The target was a peptidase M48 domain-containing protein from Paenibacillus, or possibly one domain of it. Its site comprised strands and a glycine-rich loop bearing basic residues, together with helices bearing acidic and hydrophobic ones.

Target sequence: MNRTIAKQIFGELVARTGSLVTVSIRGRFPGGRNVGGKYSMNDHCITMYLDEIKKQCLNIFGSLERYEEVLGIVFAHELGHSADIHLAALSDRYDMCEDELERKKIALLIEENAWHYAEEILTEADQSVLQTMIYVSLQSYREAIAQDIA

Starting nanobody (VHH): DVQLVESGGGLVQAGGSLRVSCAASGRTSSIFIMGWFRQAPGKEREFVAAIKWRTGRTYYADSVKGRFTISRDSAKNTVYLQMNSLKPEDTAVYYCAADDSIYYLRDPNMDGAEYWGQGTQVTVSS

A model of the two together, with the target as the first chain:
Amino acid sequence: MNRTIAKQIFGELVARTGSLVTVSIRGRFPGGRNVGGKYSMNDHCITMYLDEIKKQCLNIFGSLERYEEVLGIVFAHELGHSADIHLAALSDRYDMCEDELERKKIALLIEENAWHYAEEILTEADQSVLQTMIYVSLQSYREAIAQDIA
Amino acid sequence: DVQLVESGGGLVQAGGSLRVSCAASGRTSSIFIMGWFRQAPGKEREFVAAIKWRTGRTYYADSVKGRFTISRDSAKNTVYLQMNSLKPEDTAVYYCAADDSIYYLRDPNMDGAEYWGQGTQVTVSS
Repeated sequence: MNRTIAKQIFGELVARTGSLVTVSIRGRFPGGRNVGGKYSMNDHCITMYLDEIKKQCLNIFGSLERYEEVLGIVFAHELGHSADIHLAALSDRYDMCEDELERKKIALLIEENAWHYAEEILTEADQSVLQTMIYVSLQSYREAIAQDIA
Repeated sequence: DVQLVESGGGLVQAGGSLRVSCAASGRTSSIFIMGWFRQAPGKEREFVAAIKWRTGRTYYADSVKGRFTISRDSAKNTVYLQMNSLKPEDTAVYYCAADDSIYYLRDPNMDGAEYWGQGTQVTVSS
């Protein structure tokens, strides 16, 4: 995996937004799940898992042709978490709430906030690619809510 | 960096009780969630319990619910697992885990946790 291109993409977005996040770049996520990135609130750090993002790109688009676009999109999502001034409060509300449907709605809201931010900062993004990533990302959250209503 | 050290493992009779502890040191202000996994010989490591550090909300695997209690002492940066009504199938190495990411907000199975202890053996005899 060529980290130089990823560092350039992430660095440009950090500079564009004026973010103070630190960025950690790794290959594989150590667990059994396909995690492209994660945001650590207390350290104000984004960790990107390049091998996992490659798998996501292959899985969603069938090739690596869009890989650099997907890198920027996943990173912009994590930047969205880092910029969400309500994140800590929403996390607390999620934990303190006993109503499972409301908890699922809070989890969805946290993700929607991050994607809204990503949409605002990715002004040049291919909308077909971006909207596909958003749809795939939110699908499990929306299905969880639909199951409770049904 | 966070270092995790488990203690309190040992041999106990079926139906008995045991408490294991995990002390965190280093950059402990970065902890969002802590928990316990266990691994029996020849089996995959499995989730046991987790606690959200800030709120104290707890989560349990179905196999231990009602028998095990996770708790924390924020002043000592320590998490505890009280294991009651122990069965031979609870025999395993118990591993402490910790992570600082919001990723684990709704999924307490932190199998990709950043920090792991070395484990403590719990053996339940019949």

All structures and binding effects described here came from computation, not experiment. Residues were numbered sequentially along each chain, without an antibody scheme. Each variant was compared with its parent, the best design up to that point.

## Arg106Ile

Arg106Ile in CDR3 was predicted to be neutral, and the parent was kept. Isoleucine lay against the target's Tyr94, Ala107 and Tyr141 just as arginine had, suggesting that this patch did not require a positive charge.

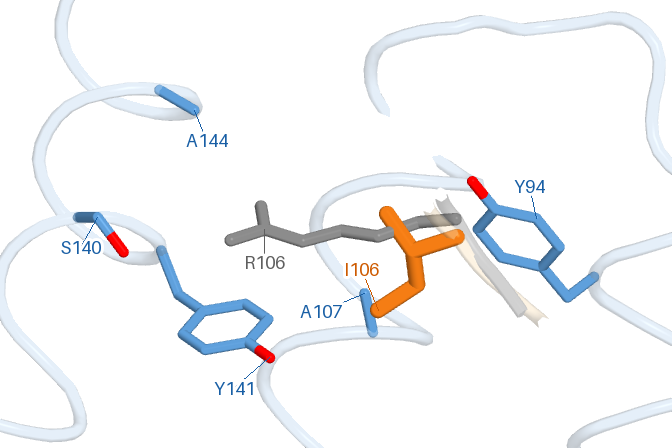
Arg106Ile, with the old side chain gray, the new one orange, and target residues including Tyr94, Ala107 and Tyr141 blue. These views use one predicted model apiece and draw its polar contacts as dashes; the text counts only contacts that most of the models share.

## Ser101Leu

Ser101Leu in CDR3 was expected to reduce affinity sharply and was discarded. Serine had rested against target Lys38 and hydrogen-bonded to the backbone of Tyr39. Leucine is bulkier and lacks the hydroxyl, either of which could have mattered, but the variant could not be placed reliably on the target.

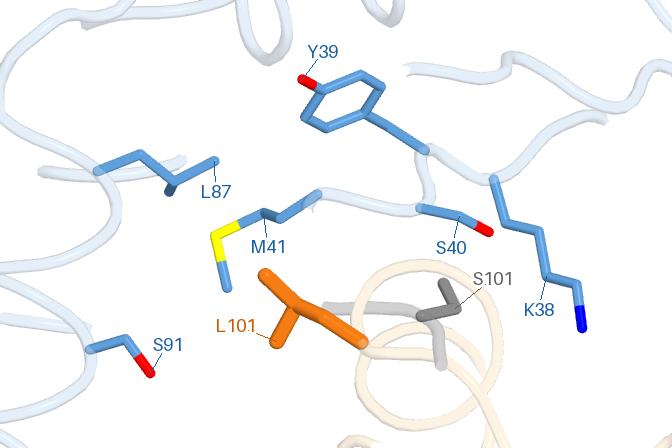
Ser101Leu, superimposed on the parent's pose, with target Lys38, Tyr39 and Ser40.

## Thr55Ala/Asp100Glu/Leu105Trp

The triple replacement Thr55Ala/Asp100Glu/Leu105Trp was predicted to be strongly deleterious and was dropped. In the parent, Thr55 and Asp100 had hydrogen-bonded to target Asp95 and Ser40, respectively, while Leu105 lay against target Ser91 and Tyr94. Tryptophan may have crowded that helix, but no dependable binding mode emerged and no single replacement could be blamed.

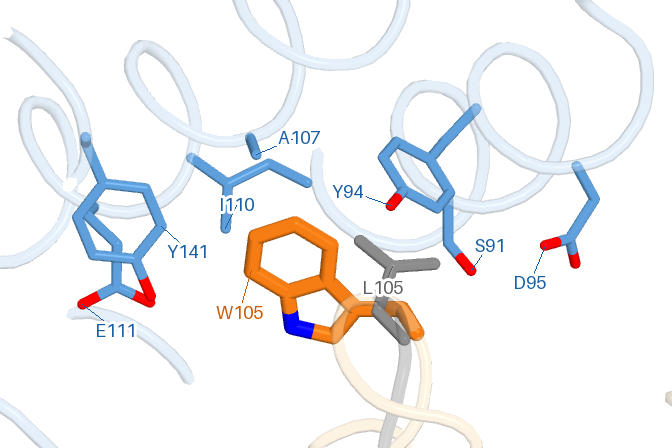
Leu105Trp with target Ser91, Tyr94 and Ala107.

## Ser101Pro

A large loss of affinity was predicted for Ser101Pro, so serine stayed. Proline gave up the contacts with target Lys38 and Tyr39 and only grazed Met41. The neighboring binder residue, Ile102, also lost its main-chain hydrogen bond to Tyr39, and a new salt bridge from binder Asp1 to target Arg26 did not compensate. Together with the leucine result, this suggested that a small hydrogen-bonding residue held CDR3 against the target strand.

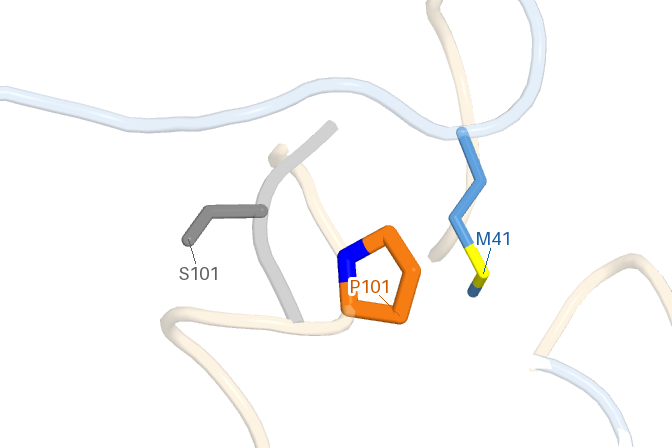
Ser101Pro with target Met41, the parent superimposed on the variant's pose.

## Arg106Met

Arg106Met was expected to enhance affinity, and this variant became the parent. Methionine met the same target residues as arginine: Tyr94, Ala107 and Tyr141. Elsewhere, binder Ser30 gained a backbone hydrogen bond to target Asn42, and binder Asp100 lost its bond to Ser40. Since isoleucine had been neutral, charge removal alone was an unlikely explanation. A flexible, unbranched chain may have fitted better, although the contacts did not establish this.

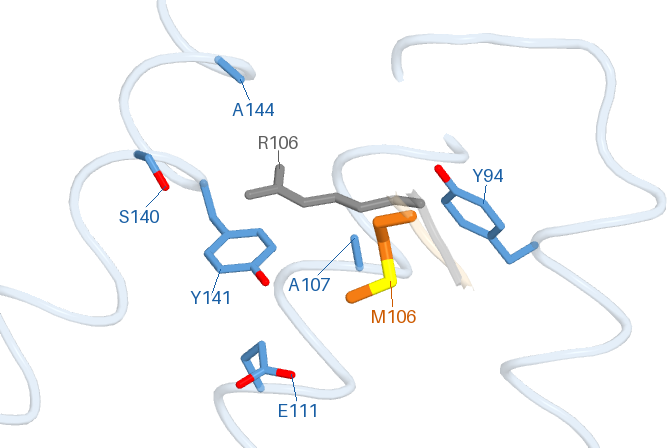
Arg106Met with target Tyr94, Ala107 and Tyr141.

## Phe32Trp/Glu114Phe

Phe32Trp/Glu114Phe was predicted to be deleterious and was not retained. Tryptophan preserved the CDR1 contact with target Met41. In CDR3, Phe114 leaned on target Lys38 but could not reproduce the glutamate's salt bridge to Arg26. Losing that ion pair was a plausible cost, though inseparable from the effect of the larger ring at position 32.

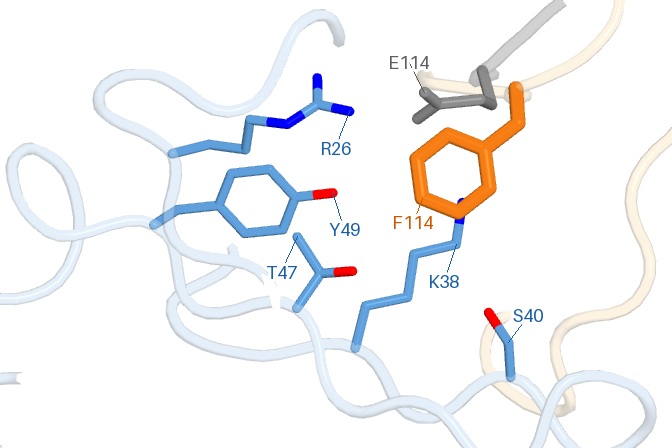
Glu114Phe with target Arg26 and Lys38.

## Leu105Lys

Lower affinity was expected from Leu105Lys, and the parent stood. Leucine in CDR3 had covered target Ser91 and Tyr94, whereas lysine scarcely reached Tyr94. Binder Phe32 and Asn109 also lost their respective contacts with target Met41 and Arg33. This helical surface appeared to prefer a nonpolar partner to a charged one.

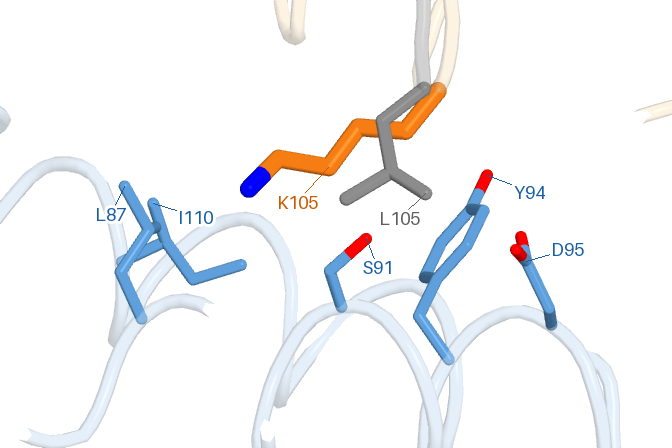
Leu105Lys with target Ser91 and Tyr94.

## Ser29Asn

Ser29Asn in CDR1 left predicted affinity essentially unchanged and was not adopted. Both residues hydrogen-bonded to target Asn42 through their own backbone, which probably explained why the side chain mattered little.

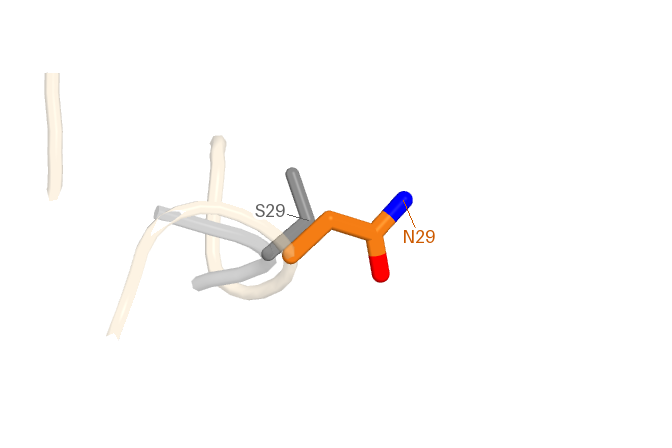
Ser29Asn, with no target residue near enough to be drawn.

## Lys52Ala/Tyr103Ile

The pair Lys52Ala/Tyr103Ile was expected to reduce affinity and was set aside. Alanine removed the CDR2 salt bridge to target Asp95 and nearly all contact with it. In CDR3, Ile103 lay against target Phe29 and Lys38, whereas tyrosine had met Val35, and binder Met106 lost contact with Tyr141. Either the missing charge pair or the rearranged packing could have been responsible.

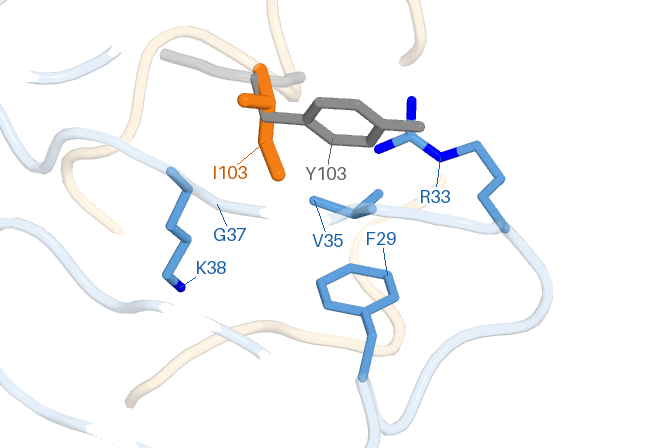
Tyr103Ile with target Phe29, Val35 and Lys38.

## Phe32Tyr/Asn109Asp/Met110Leu

Phe32Tyr/Asn109Asp/Met110Leu was predicted to be beneficial, and all three replacements were carried forward. Tyr32 kept the ring contact with target Met41 and added a hydrogen bond to Ser91. Asp109 formed a salt bridge with target Arg33, where asparagine had offered a backbone hydrogen bond. Arg33 also gained a hydrogen bond and packing from binder Tyr103, while losing its salt bridges to binder Asp107 and Asp111. Neither residue at position 110 made lasting contact with the target. The new polar interactions plausibly helped, but their contributions were not isolated.

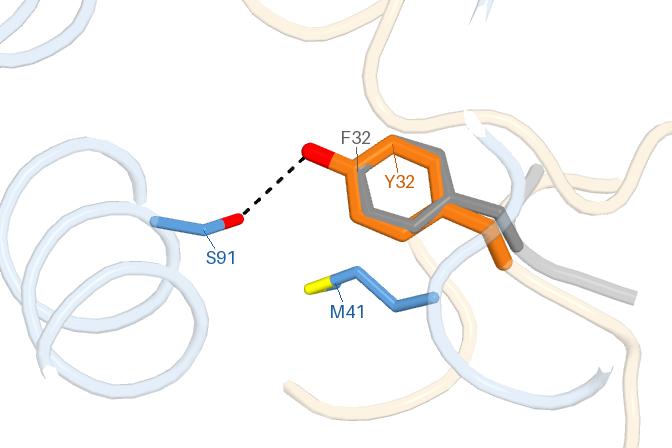
Phe32Tyr with target Met41 and Ser91.

## Arg57Glu

The CDR2 charge reversal Arg57Glu was predicted to be deleterious, so arginine remained. Despite lying near target Arg103, arginine had hydrogen-bonded to the backbone of target Asp95 and Cys97. Glutamate formed a salt bridge with Arg103, but forfeited those bonds and brought negative charge close to Asp95. The costs apparently outweighed the new ion pair.

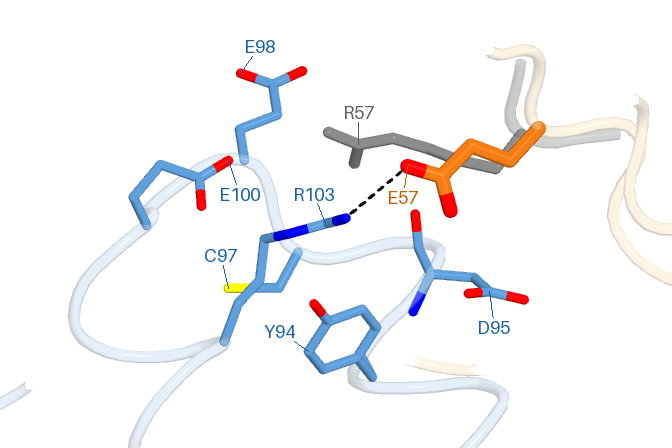
Arg57Glu with target Asp95, Cys97 and Arg103.

## Arg54Ser/Ile102Val/Asp111Ala

Arg54Ser/Ile102Val/Asp111Ala was expected to reduce affinity greatly and was rejected. Ser54 offered target Asp92 a hydrogen bond in place of a salt bridge. Val102 still touched target Leu87 but lost Met41 and the main-chain bond to Tyr39. Ala111 abandoned the aspartate's contacts with target Gly31 and Gly32, merely brushing Pro30. With three regions disturbed at once, the loss could not be apportioned.

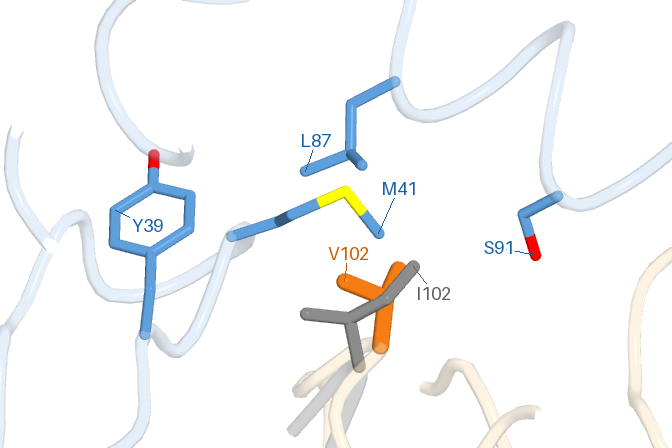
Ile102Val with target Tyr39, Met41 and Leu87.

## Gly112Tyr

A strongly deleterious effect was predicted for Gly112Tyr in CDR3, and glycine was retained. Glycine had only skimmed the target, while tyrosine pressed against Phe29 and Arg33 and hydrogen-bonded to the latter. Other contacts shifted as well: binder Asp100 and Asp107 gained salt bridges, but Tyr103 lost its bond to target Arg33 and Thr55 its contact with Asp92. The added bulk may have displaced the binder from a better fit.

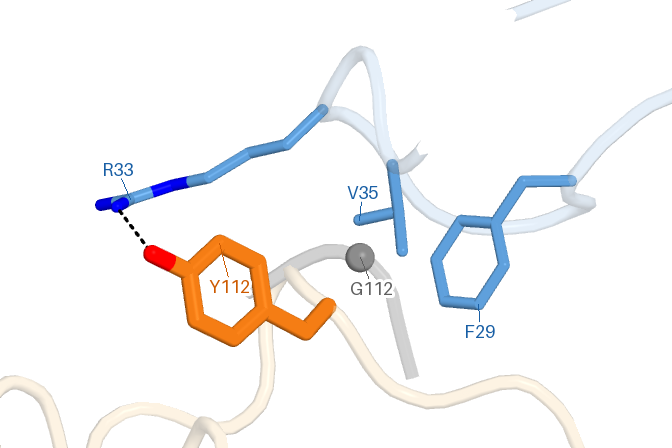
Gly112Tyr with target Phe29, Arg33 and Val35, the parent superimposed on the variant's pose.

## Tyr104Ile/Asp111Gln

Tyr104Ile/Asp111Gln was expected to reduce affinity severely, leaving the parent in place. Isoleucine lost the tyrosine's light contacts with target Phe29 and Arg33. Glutamine hardly touched target Gly31 and lacked the aspartate's hydrogen bond to the Gly32 backbone. Both variants lacking Asp111 thus fared poorly, hinting that it anchored this loop, although it was never replaced alone.

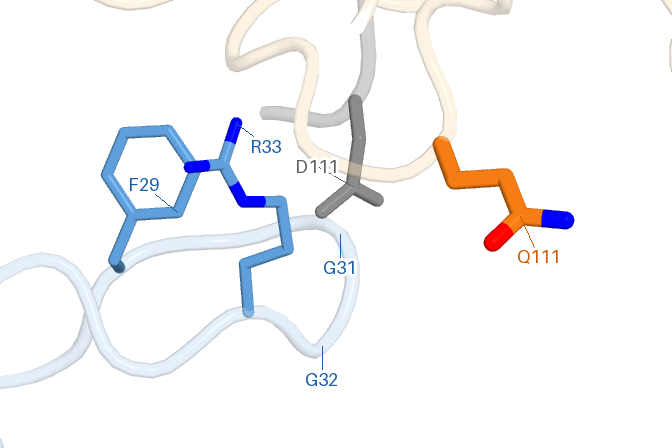
Asp111Gln with target Gly31, Gly32 and Arg33.

## Thr55Arg

The prediction for Thr55Arg in CDR2 was neutral, and threonine was kept. Arginine preserved the packing against target Asp92, Asp95 and Met96, exchanging a hydrogen bond to Asp95 for a salt bridge to Asp92. The extra charge perhaps added little because binder Arg54 already paired with Asp92.

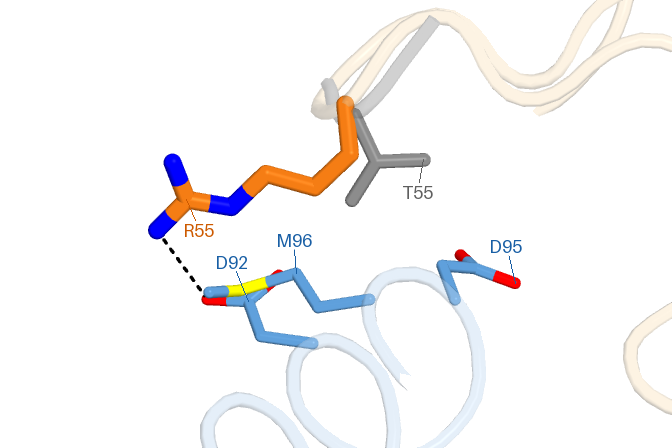
Thr55Arg with target Asp92, Asp95 and Met96.

## Asp100Leu/Met106Lys

Asp100Leu/Met106Lys was expected to enhance affinity, and both replacements were adopted. Leu100 made only glancing contacts and gave up the hydrogen bond to target Ser40, but it removed a negative charge beside Asp43. Lys106 retained only target Tyr141 among methionine's partners. Binder Asp111 also regained its salt bridge to Arg33. Relief of repulsion may have outweighed the lost contacts, but neither replacement was examined separately.

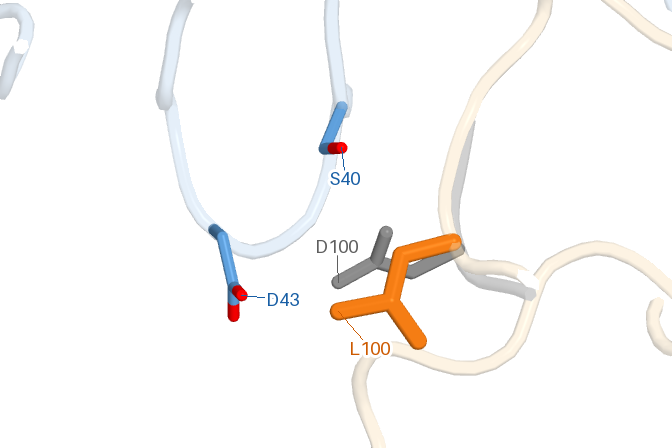
Asp100Leu with target Ser40 and Asp43.

## The resulting design and the target's preferences

The best design carried Phe32Tyr/Asp100Leu/Arg106Lys/Asn109Asp/Met110Leu. It was predicted to bind far better than the starting nanobody, with a confidently modelled interface.

Final sequence: DVQLVESGGGLVQAGGSLRVSCAASGRTSSIYIMGWFRQAPGKEREFVAAIKWRTGRTYYADSVKGRFTISRDSAKNTVYLQMNSLKPEDTAVYYCAADLSIYYLKDPDLDGAEYWGQGTQVTVSS

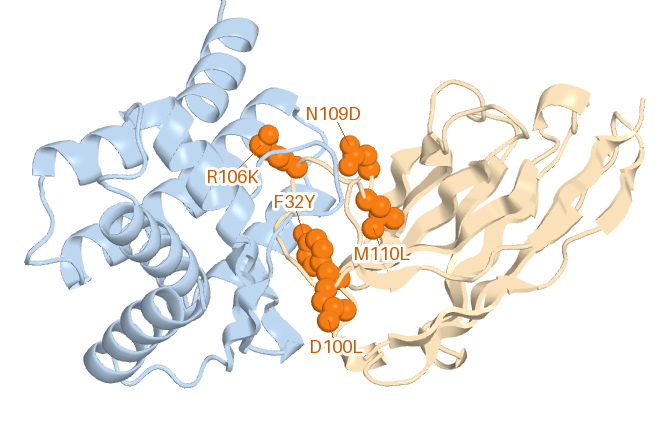
The final complex, with the target pale blue, the binder pale orange and side chains that differ from the start as orange spheres.

The predictions favored a CDR3 held closely against the target strand at Lys38 and Tyr39, through a small hydrogen-bonding Ser101 and a hydrophobic Ile102. On the adjoining surface they favored nonpolar Leu105 against target Tyr94 and, as part of a combined replacement, Tyr32 reaching target Met41 and Ser91. Binder positions 29, 55 and 106 tolerated some variation.

The favored designs also matched the site's charges. Basic Lys52, Arg54 and Arg57 in CDR2 faced target Asp92 and Asp95, while acidic Asp99, Asp109, Asp111 and Glu114 in CDR3 faced target Arg26, Arg33 and Lys38. In the best design, position 100 was uncharged beside target Asp43. The predictions argued against leucine or proline at binder position 101, a bulky ring at 112, lysine at 105, an acid at 57, and combinations that stripped the charged side chains from 52, 54, 111 or 114.